Reshaping a helical minibinder against a DUF3833 protein from Bosea

The target is a DUF3833 domain-containing protein from an unclassified Bosea, and the sequence used may be one domain of it.

Target sequence: MKADDFSGMLPAFQPRDFFTGRMVGWAMLEGPLGGLKRRASLRAAGRELPDGAFAFSEMWTFDDGQVDELRWLIKPVGGGKFEGSEPSLDGTAEGSASGCAFHWVYTRNVPGRDGETTKLNFDDWFFRIDESGTMVKGTAGRLGLPFLTAVVTYQKL

The 65-residue starting binder: DELADKVMKTPDDEDLQAIFDNIDDKKKVLKLIAAIEKKKKKEGKLTPKMADKYEKLYEELFKKL

Computed backbone of the complex, before any changes:
Amino acid sequence: MKADDFSGMLPAFQPRDFFTGRMVGWAMLEGPLGGLKRRASLRAAGRELPDGAFAFSEMWTFDDGQVDELRWLIKPVGGGKFEGSEPSLDGTAEGSASGCAFHWVYTRNVPGRDGETTKLNFDDWFFRIDESGTMVKGTAGRLGLPFLTAVVTYQKL
Amino acid sequence: DELADKVMKTPDDEDLQAIFDNIDDKKKVLKLIAAIEKKKKKEGKLTPKMADKYEKLYEELFKKL
Repeated sequence: MKADDFSGMLPAFQPRDFFTGRMVGWAMLEGPLGGLKRRASLRAAGRELPDGAFAFSEMWTFDDGQVDELRWLIKPVGGGKFEGSEPSLDGTAEGSASGCAFHWVYTRNVPGRDGETTKLNFDDWFFRIDESGTMVKGTAGRLGLPFLTAVVTYQKL
Repeated sequence: DELADKVMKTPDDEDLQAIFDNIDDKKKVLKLIAAIEKKKKKEGKLTPKMADKYEKLYEELFKKL
């Protein structure tokens, strides 16, 4: 997928609208060979800081009982582009909005149930569907090898 | 090559043990992951049990990278 594929598509993905307020969501994760591996429910909340950045937190509760929390700091860097940080990242996240879409890429040390982490390069596409709904397709892998695919929905409360 | 042949021939539990006992460098890991991908693309449908076996093998190999 490329940003030009979504240019001018409505409703526009507006990062302020997405990264502020409260949301719930659901996720389905597929393994590298297409098997259903995990499902999760999500709660998310965000607010705009005085400097225009967003503090955006997510709590993922997997159906096997694991909880994974992300605490994002996301800032605009001009030209419709964004940068982010989160304690479990290797480096910074980067992204941009185009039409209904938002592209978000990062490398994360993802915690497992056994205390191990798995380093994954994430390539996430957010698609605003309507006023309250956003779908995400995420792919993650390393060294050009796939490891998981995620389908996520978010709904504004 | 010998470990890759085990992957392509639908490994049994002994073959899996031999694979895990003998992966000691990244070149072997990458070659075995490539063999799994090749088998998935060319061999048609796997049984659910074998598909699960190959996916678990892939994940463990991936973690060695």

The site combines a target loop, Gly31-Pro32-Leu33-Gly34-Gly35, with nearby Lys37 and a largely hydrophobic patch made of Thr118, Leu120, Gly141, Arg142, Leu143, Leu145, Pro146 and Phe147. The binder faces it with its third and fourth helices. All structures and binding effects here are model predictions, so experiments might show something different. Each trial changes binder residues in the best design so far, initially the starting one, and is compared with it.

1. Tyr58→Ile. This fourth-helix tyrosine rests against target Pro32 and Leu33 and hydrogen bonds to the backbone of Pro146. The variant is predicted to bind worse and is dropped. No reliable bound structure emerges, but isoleucine is shorter and has no hydroxyl, so it probably cannot link the two parts of the site as tyrosine does.

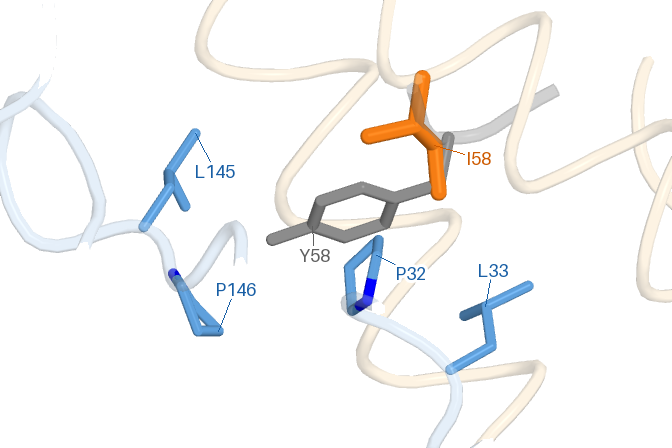
Tyr58→Ile near target Pro32, Leu33, Leu145 and Pro146, with the old side chain in gray, the new one in orange and target residues in blue. Each close-up shows one of several predicted models, with close polar atoms joined by dashes; the text follows the consensus of the predictions, so the two can differ.

2. Phe62→Glu. One turn along, the phenylalanine lies against target Thr118, Leu120, Gly141, Arg142, Leu145 and Phe147. Computed binding goes down sharply, and the change is discarded. The model cannot place this binder with confidence. Even with Arg142 nearby, putting a carboxylate on a mostly nonpolar surface likely costs both packing and favorable contact with water.

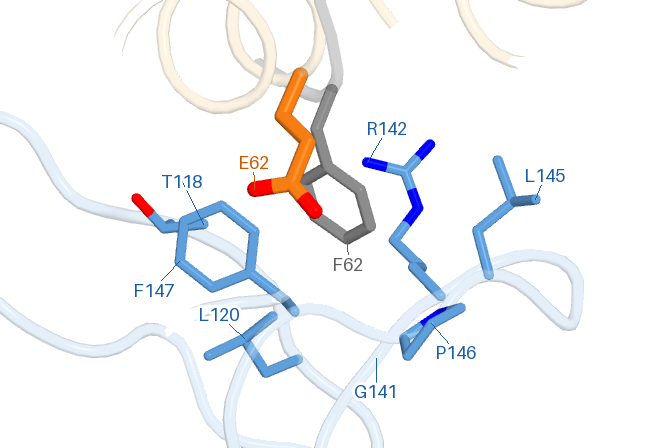
Phe62→Glu overlaid on the earlier pose, among target Thr118, Leu120, Arg142, Leu145 and Phe147.

3. Glu59→Met + Phe62→Tyr. Glu59 touches target Pro32 and Phe147 and forms a salt bridge with Lys37, while Phe62 covers the hydrophobic patch. This is expected to be a much weaker binder and is not kept. Its position on the target is uncertain. Methionine cannot form the salt bridge, and the tyrosine hydroxyl may fit the patch poorly, but their effects cannot be separated.

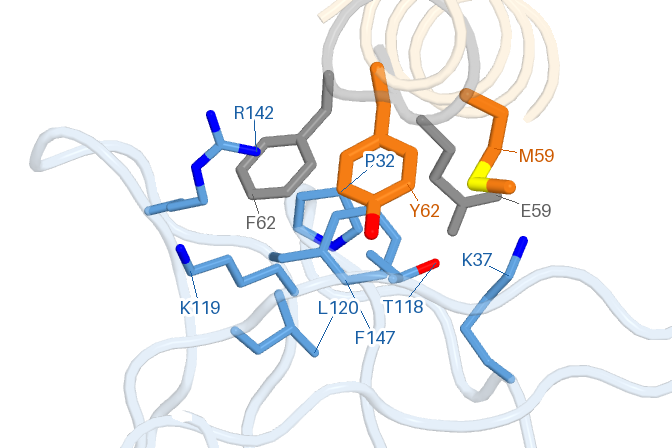
Glu59→Met + Phe62→Tyr overlaid on the earlier pose, near target Pro32, Lys37, Leu120 and Phe147.

4. Lys40→Met + Glu55→Pro + Phe62→Tyr. Lys40, in the third helix, leans on target Leu33, and Phe62 sits on the patch. Glu55 nestles against the target loop, hydrogen bonding to the backbone of Leu33, Gly34 and Gly35 and pairing with Lys37. The combination is predicted to impair binding severely and is set aside. No dependable pose results. Proline cannot make those polar contacts and tends to distort helices, though the other changes may contribute.

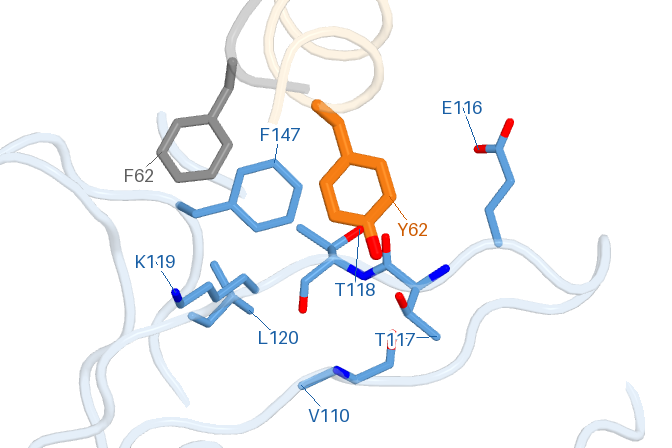
Phe62→Tyr overlaid on the earlier pose, near target Thr118, Lys119, Leu120 and Phe147.

5. Lys6→Glu + Tyr54→Phe. Lys6, in the first helix, has no lasting target contact, and Tyr54, in the fourth, only grazes target Leu33. The pair is predicted to bind more weakly, so the starting design stays. The binding arrangement becomes uncertain, and the sparse original contacts do not explain the loss.

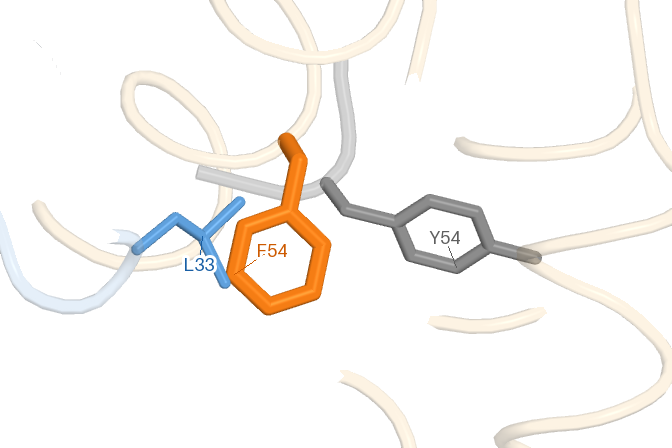
Tyr54→Phe beside target Leu33.

6. Leu30→Met + Ala51→Lys + Glu55→Tyr. Leu30, in the third helix, brushes target Leu145. Ala51 makes no regular contact, and Glu55 holds the target loop and Lys37. Computed binding falls a long way, and none of these is retained. There is no trustworthy structure to inspect. Losing the Glu55 carboxylate is a plausible cause, since a bulky phenol is a poor substitute, but it is not tested alone.

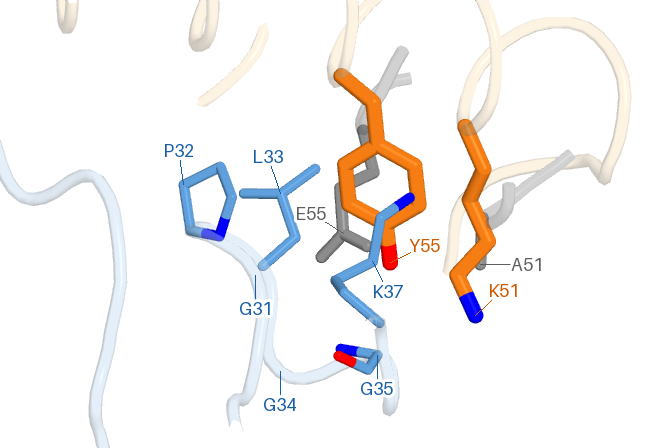
Ala51→Lys + Glu55→Tyr overlaid on the earlier pose, by the target's Gly31–Gly35 loop and Lys37.

7. Ala34→Ile. This small third-helix residue has no consistent contact with the target. The change is predicted to improve binding, giving a new best design so far. Ile34 reaches target Leu33 and Pro146, probably filling nonpolar space that alanine leaves empty. Its neighbors shift too: binder Lys27 and Lys31 now lie against target Leu145, and binder Glu37 against Leu33. Binder Lys26 no longer sits near the like charge of target Arg142, while binder Ile33 loses Leu145 and Glu55 stops packing against target Lys37.

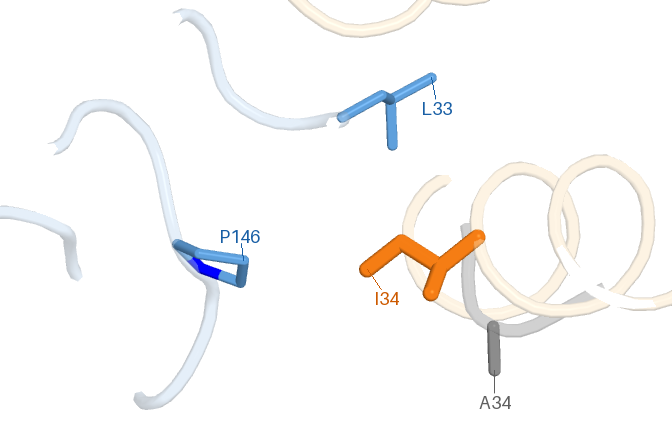
Ala34→Ile near target Leu33 and Pro146, with the old binder overlaid on the new pose.

8. Glu60→Lys. Glu60 is in the fourth helix but does not steadily touch the target. Computed binding is essentially unchanged, and the glutamate stays. Lysine finds no partner either, which suggests that charge matters little at this position.

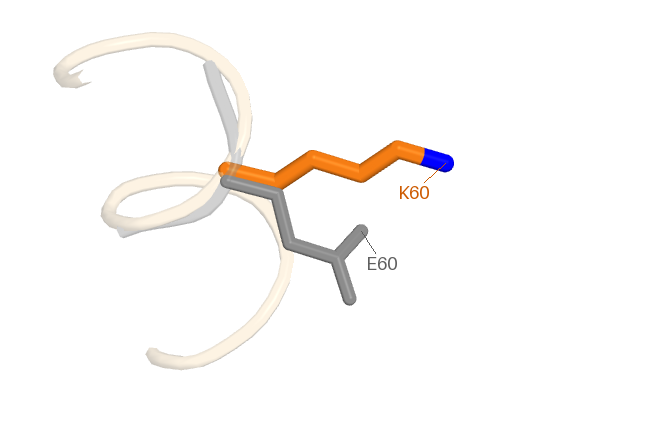
Glu60→Lys, with no target residue close enough to draw.

9. Phe62→His + Leu65→Met. Phe62 occupies the hydrophobic patch. Leu65, the binder's last residue, touches target Leu143 and hydrogen bonds to Arg142 through its backbone. The variant is predicted to bind far worse and is abandoned. It has no well-defined pose. A smaller, more polar ring probably suits the patch less well, though Met65 could share responsibility.

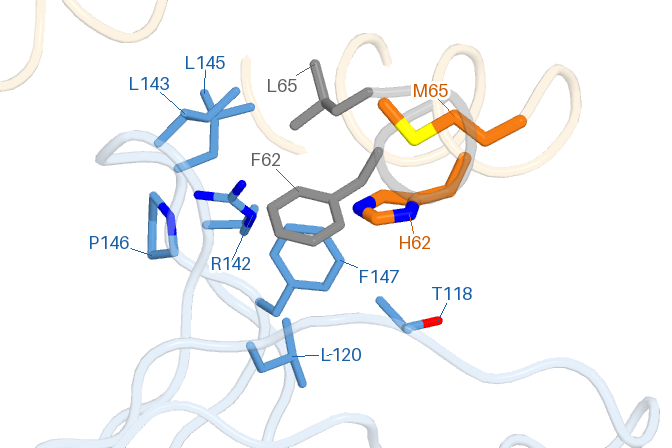
Phe62→His + Leu65→Met near target Leu120, Arg142, Leu143, Leu145 and Phe147.

10. Glu37→Arg + Tyr54→Arg. Binder Glu37, in the third helix, rests on target Leu33, which Tyr54 touches only lightly. A much weaker binder is expected, and both changes are dropped. The model settles on no convincing complex. The added positive charge may be unwelcome around an exposed leucine on a loop that leads into target Lys37.

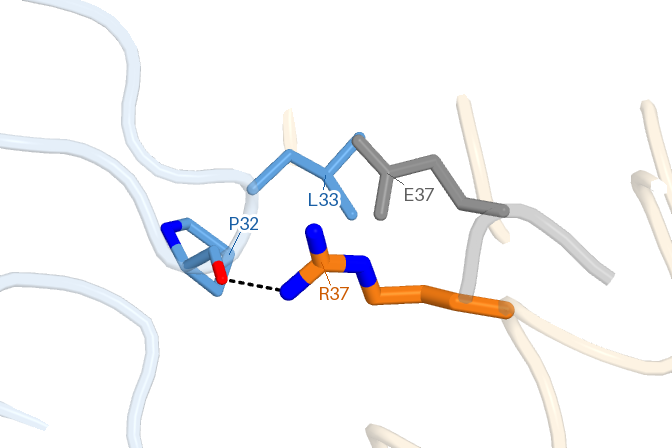
Glu37→Arg near target Pro32 and Leu33.

11. Glu2→Lys + Phe20→Tyr + Glu37→Phe. The first two, in the first and second helices, have no steady target contacts, while binder Glu37 lies against target Leu33. This design is predicted to bind more tightly, and all three changes carry forward. Lys2 and Tyr20 remain off the interface, and Phe37 keeps the Leu33 contact. Glu55 shows its salt bridge to target Lys37, as at the start, while Leu65 loses its hydrogen bond to Arg142. A nonpolar ring is a natural partner for leucine, but Phe37 cannot be credited alone.

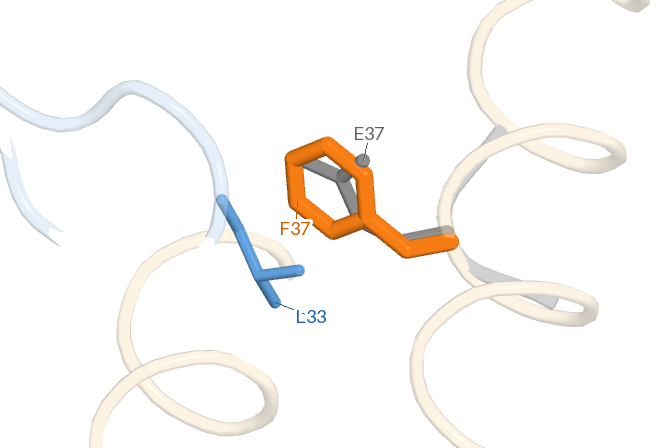
Glu37→Phe beside target Leu33.

12. Ile34→Trp. In the best design so far, binder Ile34 packs against target Pro146. Computed binding goes down, so isoleucine remains. Tryptophan touches Pro32 and Leu33 as well as Pro146, but binder Leu65 loses target Leu143. The large ring may nudge the binder out of its fit, gaining local contact at a cost elsewhere.

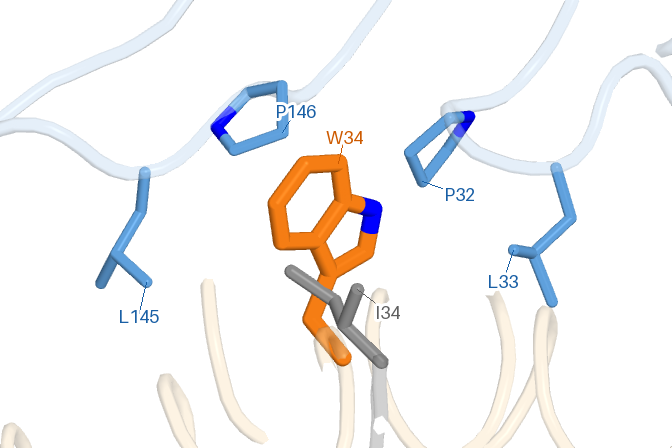
Ile34→Trp among target Pro32, Leu33, Leu145 and Pro146.

13. Pro11→Met + Lys31→Glu. Pro11 sits in a binder loop with no regular target contact, and Lys31, in the third helix, lies against target Leu145. The result is expected to be a stronger binder and becomes the best design so far. Met11 makes no steady contact, and Glu31 only skims Leu145, so the contacts do not account for the gain. Less positive charge on this lysine-rich helix might help, as might a change in the loop.

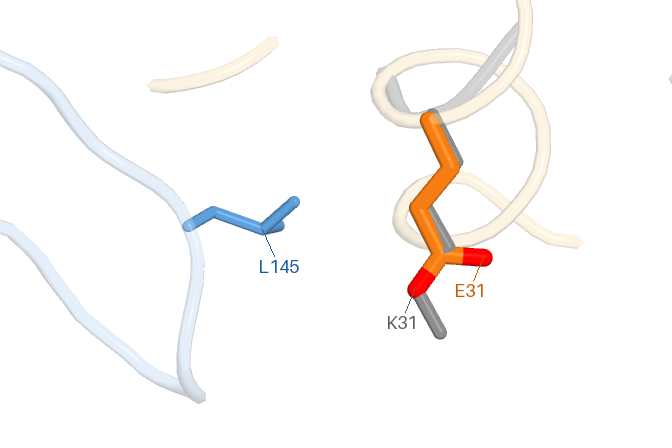
Lys31→Glu beside target Leu145.

14. Lys38→Glu. This third-helix lysine has no persistent contact with the target. Computed binding goes up, and the change is kept. Glu38 does not engage the target either, but binder Asp52 gains a salt bridge with target Lys37, and Leu65 now touches Leu145. The effect is presumably indirect: a glutamate ahead of a run of lysines could steady the helix or reduce repulsion from the site's positive residues.

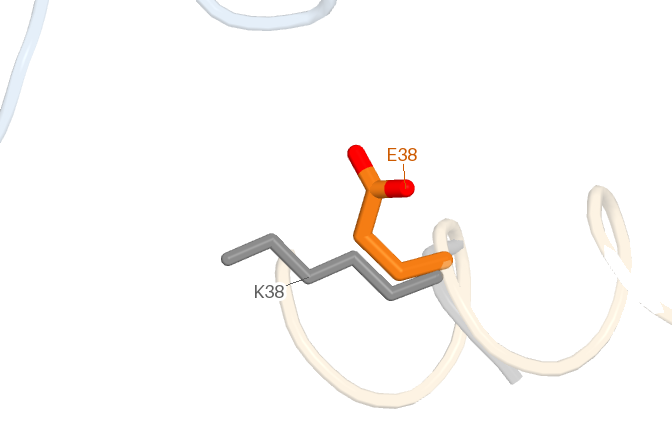
Lys38→Glu, with no target residue near enough to show.

15. Lys27→Pro + Glu55→Lys. Lys27, early in the third helix, hydrogen bonds to the backbone of target Leu143 and rests on Leu145. Glu55 still grips the target loop and Lys37. The pair is predicted to bind much more weakly and is discarded. No credible pose is found. Lys55 would likely repel target Lys37, and proline cannot supply Lys27's hydrogen bond, so either could be responsible.

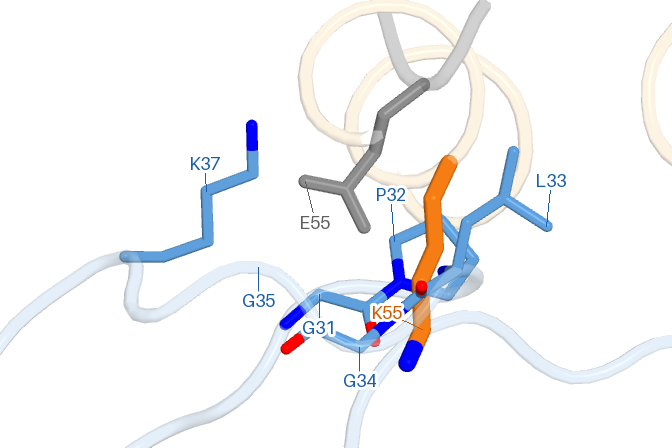
Glu55→Lys overlaid on the earlier pose, by the target's Gly31–Gly35 loop and Lys37.

16. Ile34→Tyr. Binder Ile34 again starts out against target Pro146. The change is predicted to impair binding and is not adopted. Tyrosine touches Leu33 and Pro146, and Phe62 picks up target Thr118, but the Asp52 salt bridge and Leu65's contact with Leu145 disappear. As with tryptophan, an aromatic ring seems too bulky here for the rest of the interface to stay seated.

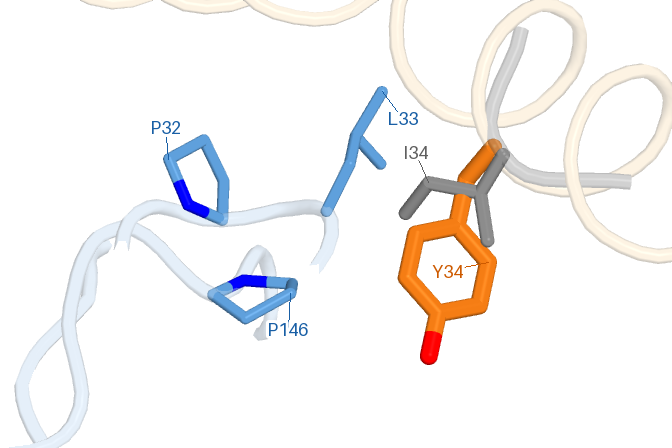
Ile34→Tyr near target Pro32, Leu33 and Pro146.

The best design overall comes from trial 14 and carries Glu2→Lys + Pro11→Met + Phe20→Tyr + Lys31→Glu + Ala34→Ile + Glu37→Phe + Lys38→Glu. It is predicted to bind far better than the start, with a confidently modelled interface.

Final sequence: DKLADKVMKTMDDEDLQAIYDNIDDKKKVLELIIAIFEKKKKEGKLTPKMADKYEKLYEELFKKL

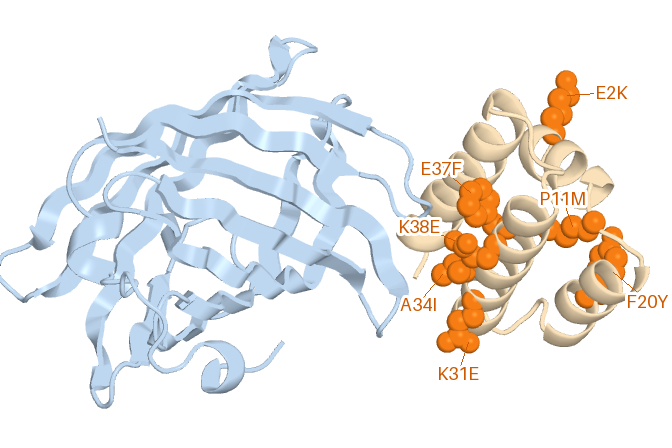
The whole final complex, with the target in pale blue, the binder in pale orange and side chains that differ from the start as orange spheres.

The predictions favor a fourth helix with Phe62 on the target's patch around Leu120, Leu145 and Phe147, and Tyr58 linking Pro32 to the Pro146 backbone. They favor acidic side chains toward target Lys37: Asp52, Glu59 and Glu55, which also hydrogen bonds to the loop backbone. On the third helix, they favor a medium-sized aliphatic residue at binder position 34 against Pro146, with alanine apparently too small and tyrosine and tryptophan too large. Binder Phe37 covers target Leu33, while Lys27, Leu30 and the terminal Leu65 line the Leu143–Leu145 edge. Glutamate is favored over lysine at binder position 38, and possibly at 31.

The predictions argue against glutamate at binder position 62 and isoleucine at 58. They also caution against tyrosine or histidine at 62, replacing Glu55 or Glu59, arginines near target Leu33, and prolines in the contacting helices, although those appear only alongside other changes.